Biochemist: Which surface does this minibinder cover on its target, an actinomycete MarR family protein?
Target: MTDLRSETLEALRRYAVRYQESSHHFATWMRLPTTDGVALGEILWAENAGDPLSAARLRLRIGLTSGATNALVNRLEERGLVRRSRESTDRRIVSLRVTETARRQSSGFLGSRAEELDAALADYDSATLTTIRDFLDRFAGILPIGESA
Starting binder: SSFKEQAESFLDYRFSKLASYVKDDIKFGQPPEEIVDQINKFGKQTIFFVLLFFKYFNNDDDDDDEEEIQSLLDEFKQKLSSLKDSVLAASQ

Modelled complex:
Amino acid sequence: MTDLRSETLEALRRYAVRYQESSHHFATWMRLPTTDGVALGEILWAENAGDPLSAARLRLRIGLTSGATNALVNRLEERGLVRRSRESTDRRIVSLRVTETARRQSSGFLGSRAEELDAALADYDSATLTTIRDFLDRFAGILPIGESA
Amino acid sequence: SSFKEQAESFLDYRFSKLASYVKDDIKFGQPPEEIVDQINKFGKQTIFFVLLFFKYFNNDDDDDDEEEIQSLLDEFKQKLSSLKDSVLAASQ
Repeated sequence: MTDLRSETLEALRRYAVRYQESSHHFATWMRLPTTDGVALGEILWAENAGDPLSAARLRLRIGLTSGATNALVNRLEERGLVRRSRESTDRRIVSLRVTETARRQSSGFLGSRAEELDAALADYDSATLTTIRDFLDRFAGILPIGESA
Repeated sequence: SSFKEQAESFLDYRFSKLASYVKDDIKFGQPPEEIVDQINKFGKQTIFFVLLFFKYFNNDDDDDDEEEIQSLLDEFKQKLSSLKDSVLAASQ
């Protein structure tokens, strides 16, 4: 049996792999290619959190060039899933929002798993959740987004 | 199972998933250059996980293990290259 550090790294790997598989499942659920589905999920999540993404912030989240991100957003707009909105006096700031169609089509993706997630989170106190968040944030920062030696 | 067997199993699993995603992405009309970029990113992440695990699980000492892991990674990279070639050929 490996030590606890090894077990923790294995658990992290399993979660990361499962998360990627679930992101693909969401894309299929929405009848989108993987990248477009991942982007839609990021836009939906950010809007639900009250902090809608700009195209620039989406680019950073999904790791594409400006041109590729713009083309992707155009595809989502053409499908009626995303809308560009200028909500600031600074006309350069364009927020991305999901449409009613996207909310309806994405509805139920988690199904009863939303309740399971809530129950699982409720099992942990604030100190434990803070430690977990900080750990995940730190390890997310280690992942290679470009070339790694 | 041995660390080498686990790495091989993980690489095989990850390639199988990538191939399935590429098939779906072609079906849904994702531009070929974007699919190639995703193959590259997916491949780098997979290699990173194998190397990270090698660092933390193999504290020794056995140069043959390093050579075997590198051989598995080279084979995986060749499979990625072939997949990218097939995506680009299909777009011609």

Structural biologist: Mainly the target's helical face from S6 to H24, the stretch from R31 to D36, and patches around G63, R75 and L143. Every structure and binding effect here is computed, and no binder has been made or tested.

Biochemist: The binder's D25 hydrogen-bonds to target T34, and its Q38 to T35. Does D25->N/Q38->K improve predicted affinity?

Structural biologist: No, predicted affinity is far poorer, with no reliable bound arrangement. Disrupted hydrogen bonding may be responsible, but either mutation could be the cause.

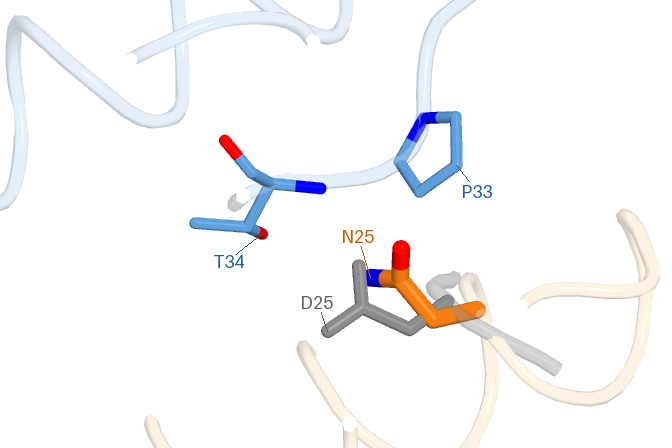
D25->N overlaid on the earlier design's pose near target P33 and T34, with the old side chain gray, the new orange and target residues blue. These views use one predicted model apiece and draw its polar contacts as dashes; the discussion ignores those that don't recur across predictions.

Biochemist: Y56 rests against target L9. What's the likely effect of Y56->E?

Structural biologist: Likely no real change. Glutamate still touches L9 and adds a backbone hydrogen bond to target S6, so the ring seems dispensable.

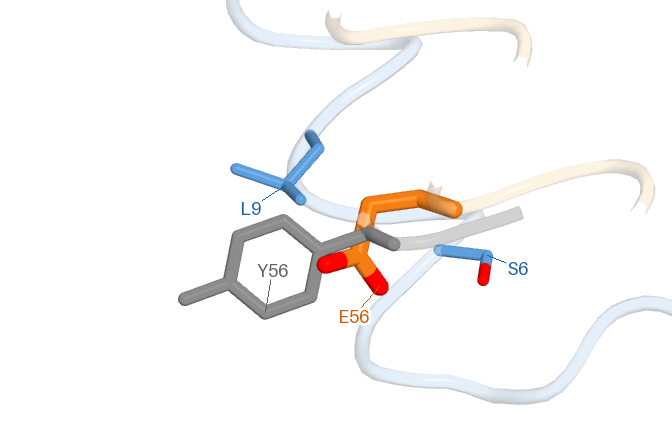
Y56->E beside target S6 and L9.

Biochemist: Y21 lies against target H24, and F49 against R13. Is predicted binding worse or better with Y21->H/F49->L?

Structural biologist: Worse. Both contacts survive, and histidine adds a hydrogen bond to target E21. Smaller side chains may bury less surface, though the trial can't separate the two.

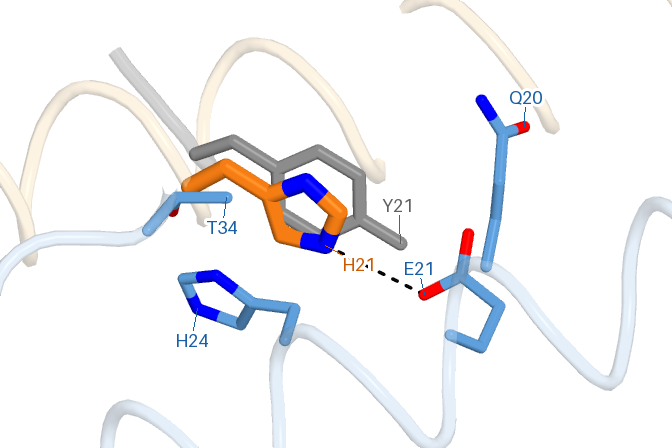
Y21->H among target Q20, E21, H24 and T34.

Biochemist: Q45 hydrogen-bonds to target Q20, while S71 has no lasting contact. Would you expect Q45->F/S71->A to bind more strongly or weakly?

Structural biologist: More strongly, by prediction, and this becomes the parent sequence. F45 only grazes target A16 and Q20, binder F42 now meets Q20, and A71 makes no steady contact. Nonpolar coverage may help, as may alanine's preference for helices.

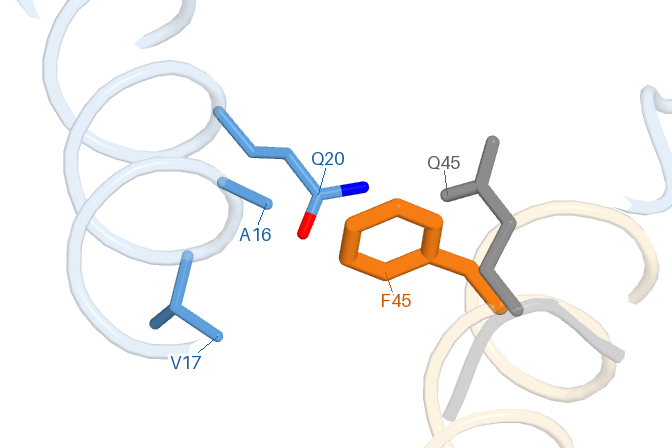
Q45->F near target A16, V17 and Q20.

Biochemist: F57 sits on target S6. Does F57->Y make a better binder in the model?

Structural biologist: No, it's predicted to be no different. Tyrosine loses steady contact, suggesting that this position contributes little.

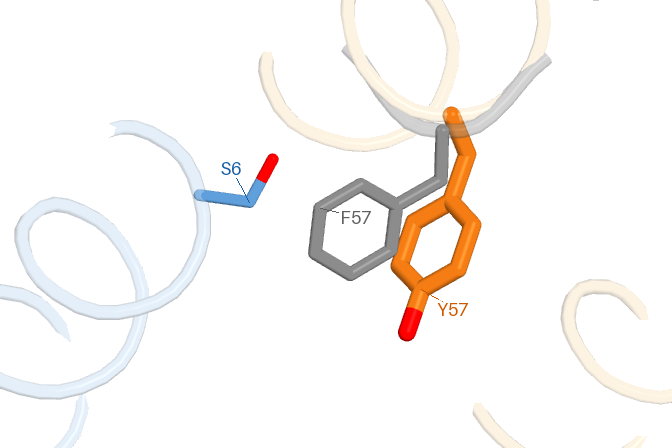
F57->Y near target S6.

Biochemist: F10 covers target R13 and V17. How does F10->M stack up against the parent sequence?

Structural biologist: Behind it on predicted binding. Methionine keeps R13 but loses V17; a broad ring probably spans the two better.

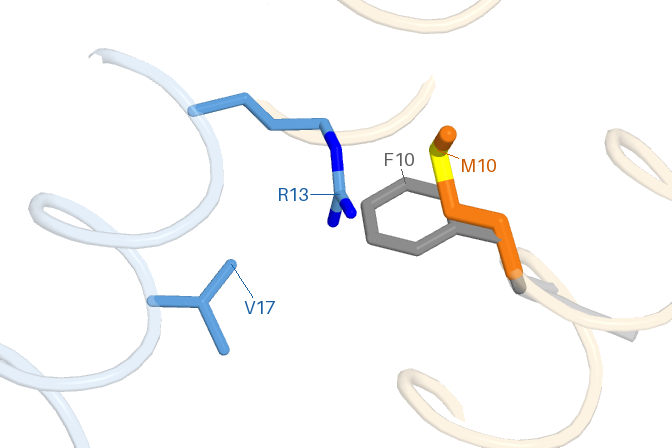
F10->M beside target R13 and V17.

Biochemist: Y13 touches and hydrogen-bonds to target E21, and Q38 bonds to T35. Does Y13->L/Q38->K raise computed affinity?

Structural biologist: No, computed affinity is far poorer, with no trustworthy placement. Lysine at 38 appears in both such collapses, which makes it suspect, but leucine also removes Y13's hydrogen-bonding hydroxyl.

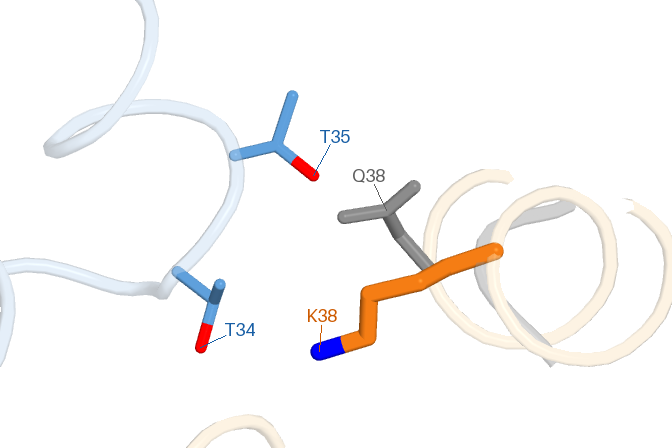
Q38->K near target T34 and T35.

Biochemist: F49 contacts target R13 and A16, and F53 contacts L9, E10 and R13. What should we expect from F49->W/F53->L?

Structural biologist: Likely a gain in binding, so both join the parent sequence. W49 reaches target L12 alongside R13, while L53 keeps L9. Perhaps the larger ring fills more hydrophobic space while its smaller neighbor makes room.

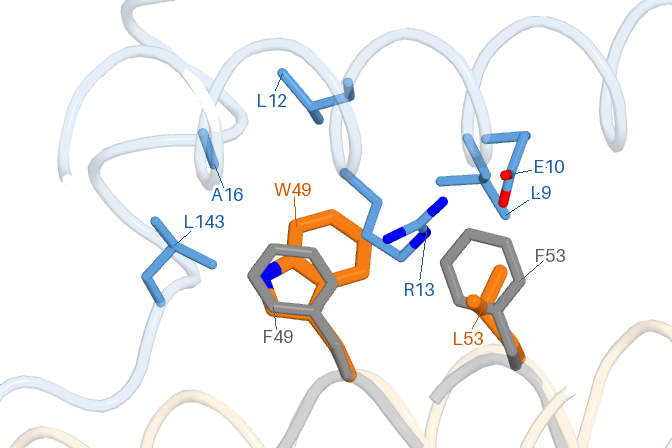
F49->W/F53->L among target L9, E10, L12, R13, A16 and L143.

Biochemist: With L53 against target L9, is modelled binding worse or better after L53->Q?

Structural biologist: Neither; essentially unchanged. Glutamine instead touches and hydrogen-bonds to target R13, which may offset losing L9. We keep leucine.

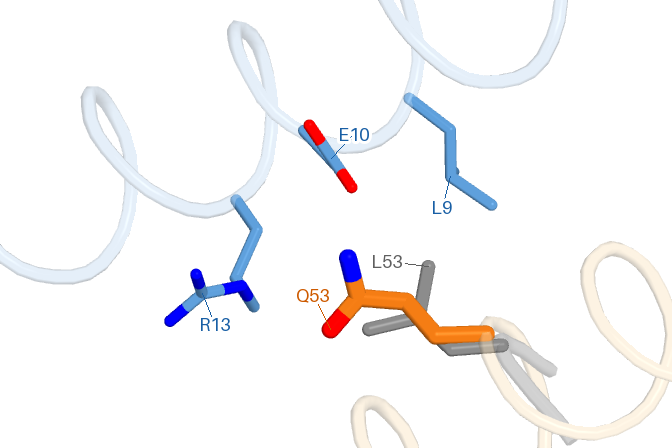
L53->Q near target L9, E10 and R13.

Biochemist: F10 spans target R13 and V17, and F45 rests on A16. Would F10->P/F45->W give a stronger or weaker binder?

Structural biologist: Weaker, in the prediction. W45 reaches target A16, V17 and Q20, but P10 has no stable contact. Proline can also disrupt helices, making it the likelier cause, though neither mutation is isolated.

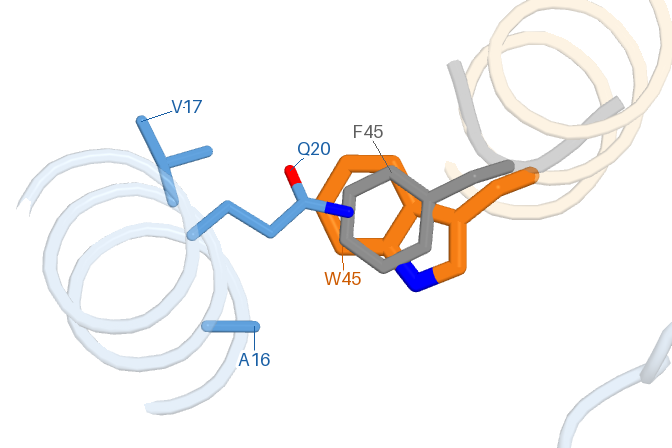
F45->W beside target A16, V17 and Q20.

Biochemist: F28 lies on target R31, L32 and P33, while E33 in the binder has no persistent partner. Does F28->W/E33->L improve the binder?

Structural biologist: No, predicted binding is similar. Tryptophan meets the same residues and binder L33 stays out of contact, so the added bulk apparently buys nothing.

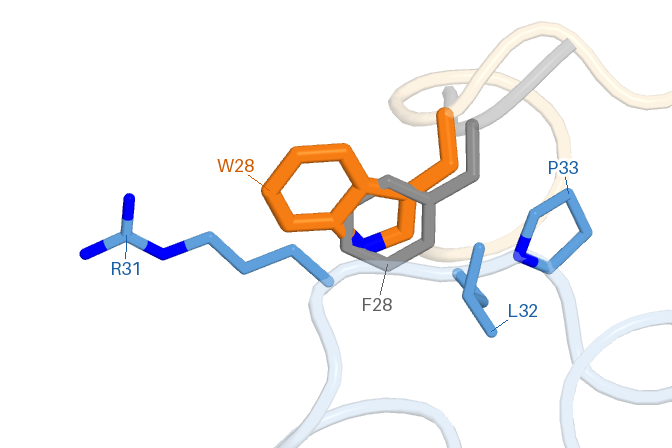
F28->W against target R31, L32 and P33.

Biochemist: K17 leans on target E21. Where does K17->N stand against the parent sequence?

Structural biologist: Roughly level in computed binding. Asparagine hydrogen-bonds to E21, so a positive charge seems unnecessary here.

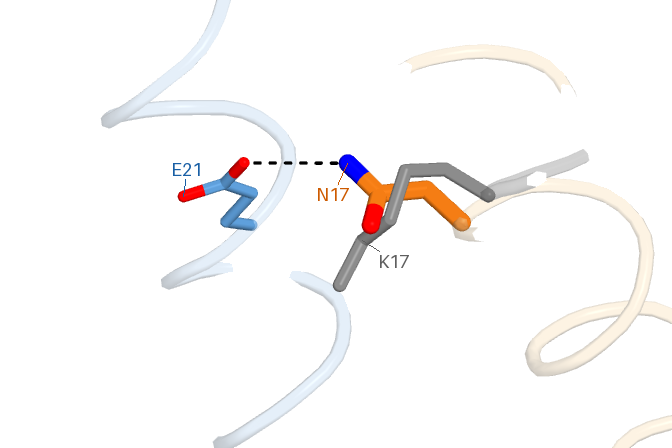
K17->N beside target E21.

Biochemist: Back to F28, on the target's R31 to P33 loop. Does F28->L give better predicted affinity?

Structural biologist: Yes, predicted affinity improves, and this is the new parent sequence. Leucine keeps target L32 and P33 but loses R31, and binder D24 loses target H24. Those losses don't explain the gain; a compact side chain may simply fit the loop better.

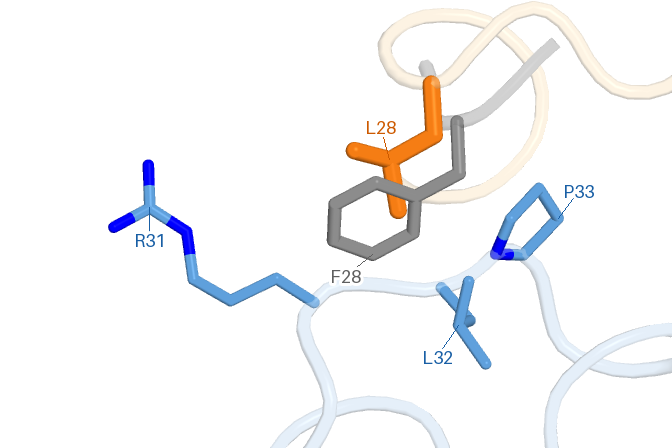
F28->L against target R31, L32 and P33.

Biochemist: D37 brushes target G63 and L64, and F57 touches S6. What's the likely effect of D37->H/F57->Y?

Structural biologist: Likely little change in binding. H37 settles against both residues and hydrogen-bonds to G63's backbone, but binder K41 loses its bond there, possibly an even exchange. Y57 only skims target S6 and E10.

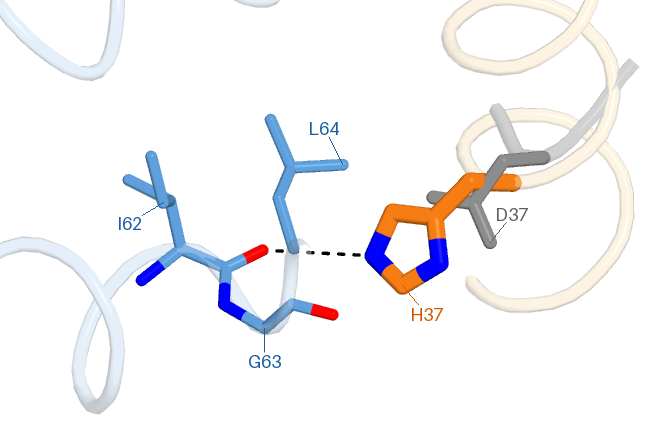
D37->H near target I62, G63 and L64.

Biochemist: F57 still meets target S6, and K77 has no steady contact. Is binding worse or better with F57->Y/K77->R?

Structural biologist: Neither, the model says. Neither new residue holds onto the target, and arginine preserves the charge, which may explain the indifference.

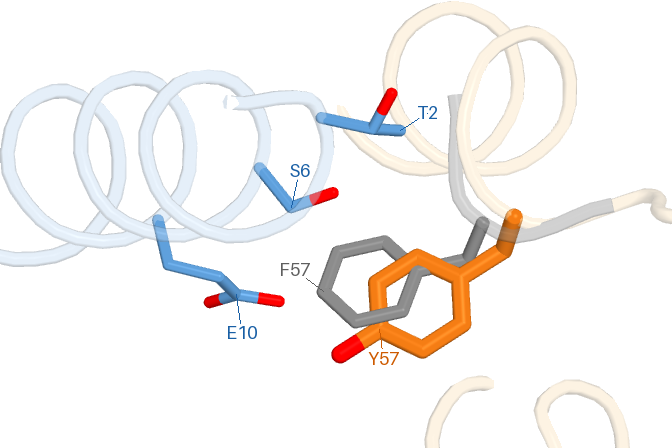
F57->Y near target T2, S6 and E10.

Biochemist: D37 lightly touches target G63 and L64, while loop residue D61 has no regular partner. Would you call D37->H/D61->G stronger or weaker?

Structural biologist: Comparable, as predicted binding goes. H37 bonds to the backbone of target I62 and G63, and binder K41 again loses its bond, suggesting competition. G61 stays out of contact.

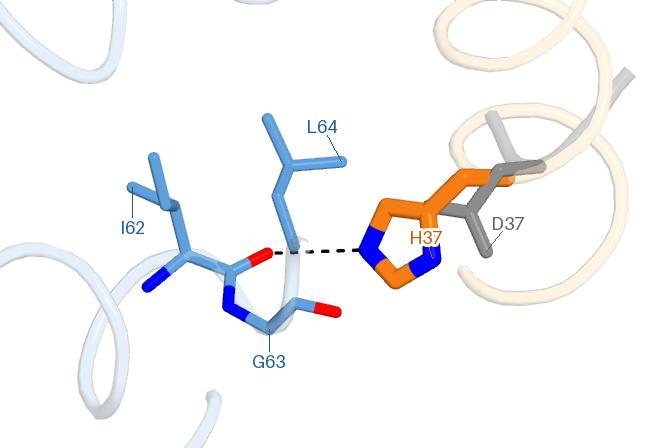
D37->H beside target I62, G63 and L64.

Biochemist: With F57 on target S6 and binder D63 making no lasting contact, does F57->Y/D63->E make a better binder?

Structural biologist: No, it's expected to be much the same. Y57 just grazes target E10, and binder E63 keeps the charge without finding a partner, so probably little changes.

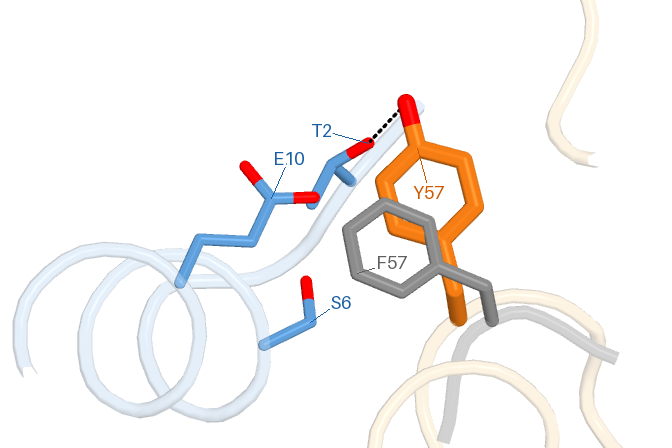
F57->Y with target T2, S6 and E10.

Biochemist: Neither Q6 nor A19 of the binder steadily touches the target. How does Q6->K/A19->V compare with the parent sequence?

Structural biologist: About level in modelled binding. Both stay out of contact, presumably why they matter little.

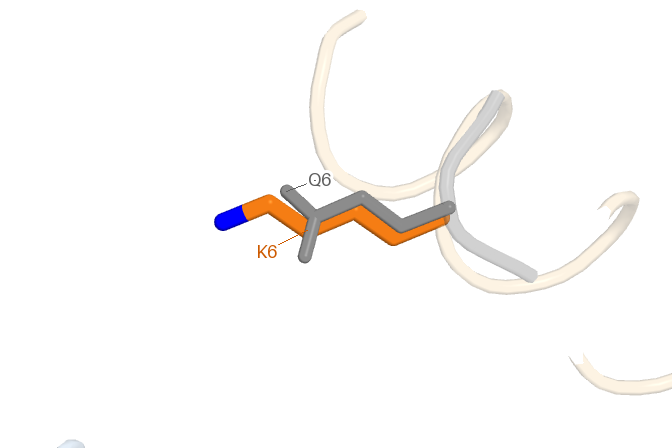
Q6->K, with no target residue close enough to draw.

Biochemist: Which design comes out best overall?

Structural biologist: The one carrying F28->L/Q45->F/F49->W/F53->L/S71->A. It is predicted to bind far better than the start, with a confidently modelled interface.
Final binder: SSFKEQAESFLDYRFSKLASYVKDDIKLGQPPEEIVDQINKFGKFTIFWVLLLFKYFNNDDDDDDEEEIQALLDEFKQKLSSLKDSVLAASQ

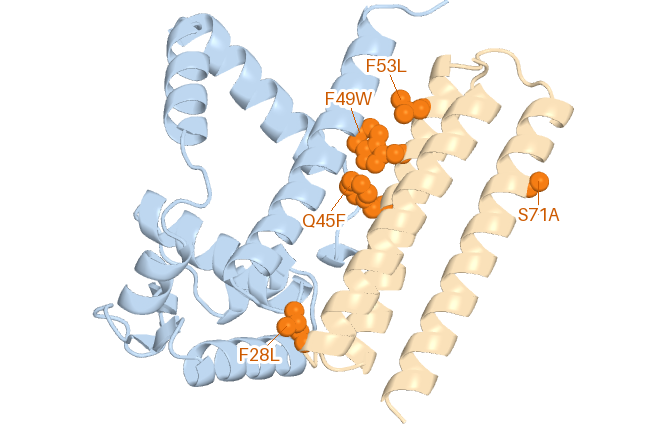
The final complex, with the target pale blue, the binder pale orange and side chains differing from the start as orange spheres.

Biochemist: So what does this target want from a binder?

Structural biologist: The predictions favor nonpolar coverage of its first helix: binder F10 over target R13 and V17, F45 over A16, V17 and Q20, and W49 over L12, R13 and A16, with leucine or glutamine at 53. The changes at 45 and 49 each came paired, so their individual worth is uncertain. At binder position 28, leucine is favored over aromatic rings against target L32 and P33.

The predictions also support keeping the binder's Y13 on target E21, Y21 on H24, and D25 and Q38 beside T34, though these changed only in pairs. The final model retains binder R14 bonded to target Q20, E34 salt-bridged to R75, K41 bonded near G63 and F48 on L143 and P144, but no trial varies them. Binder positions 17, 37, 56 and 57 tolerate the substitutions tried. Avoid methionine or proline at 10, and be wary of lysine at 38 and of shrinking 21 and 49 together. An extra hydrogen bond alone is no assurance of better predicted binding.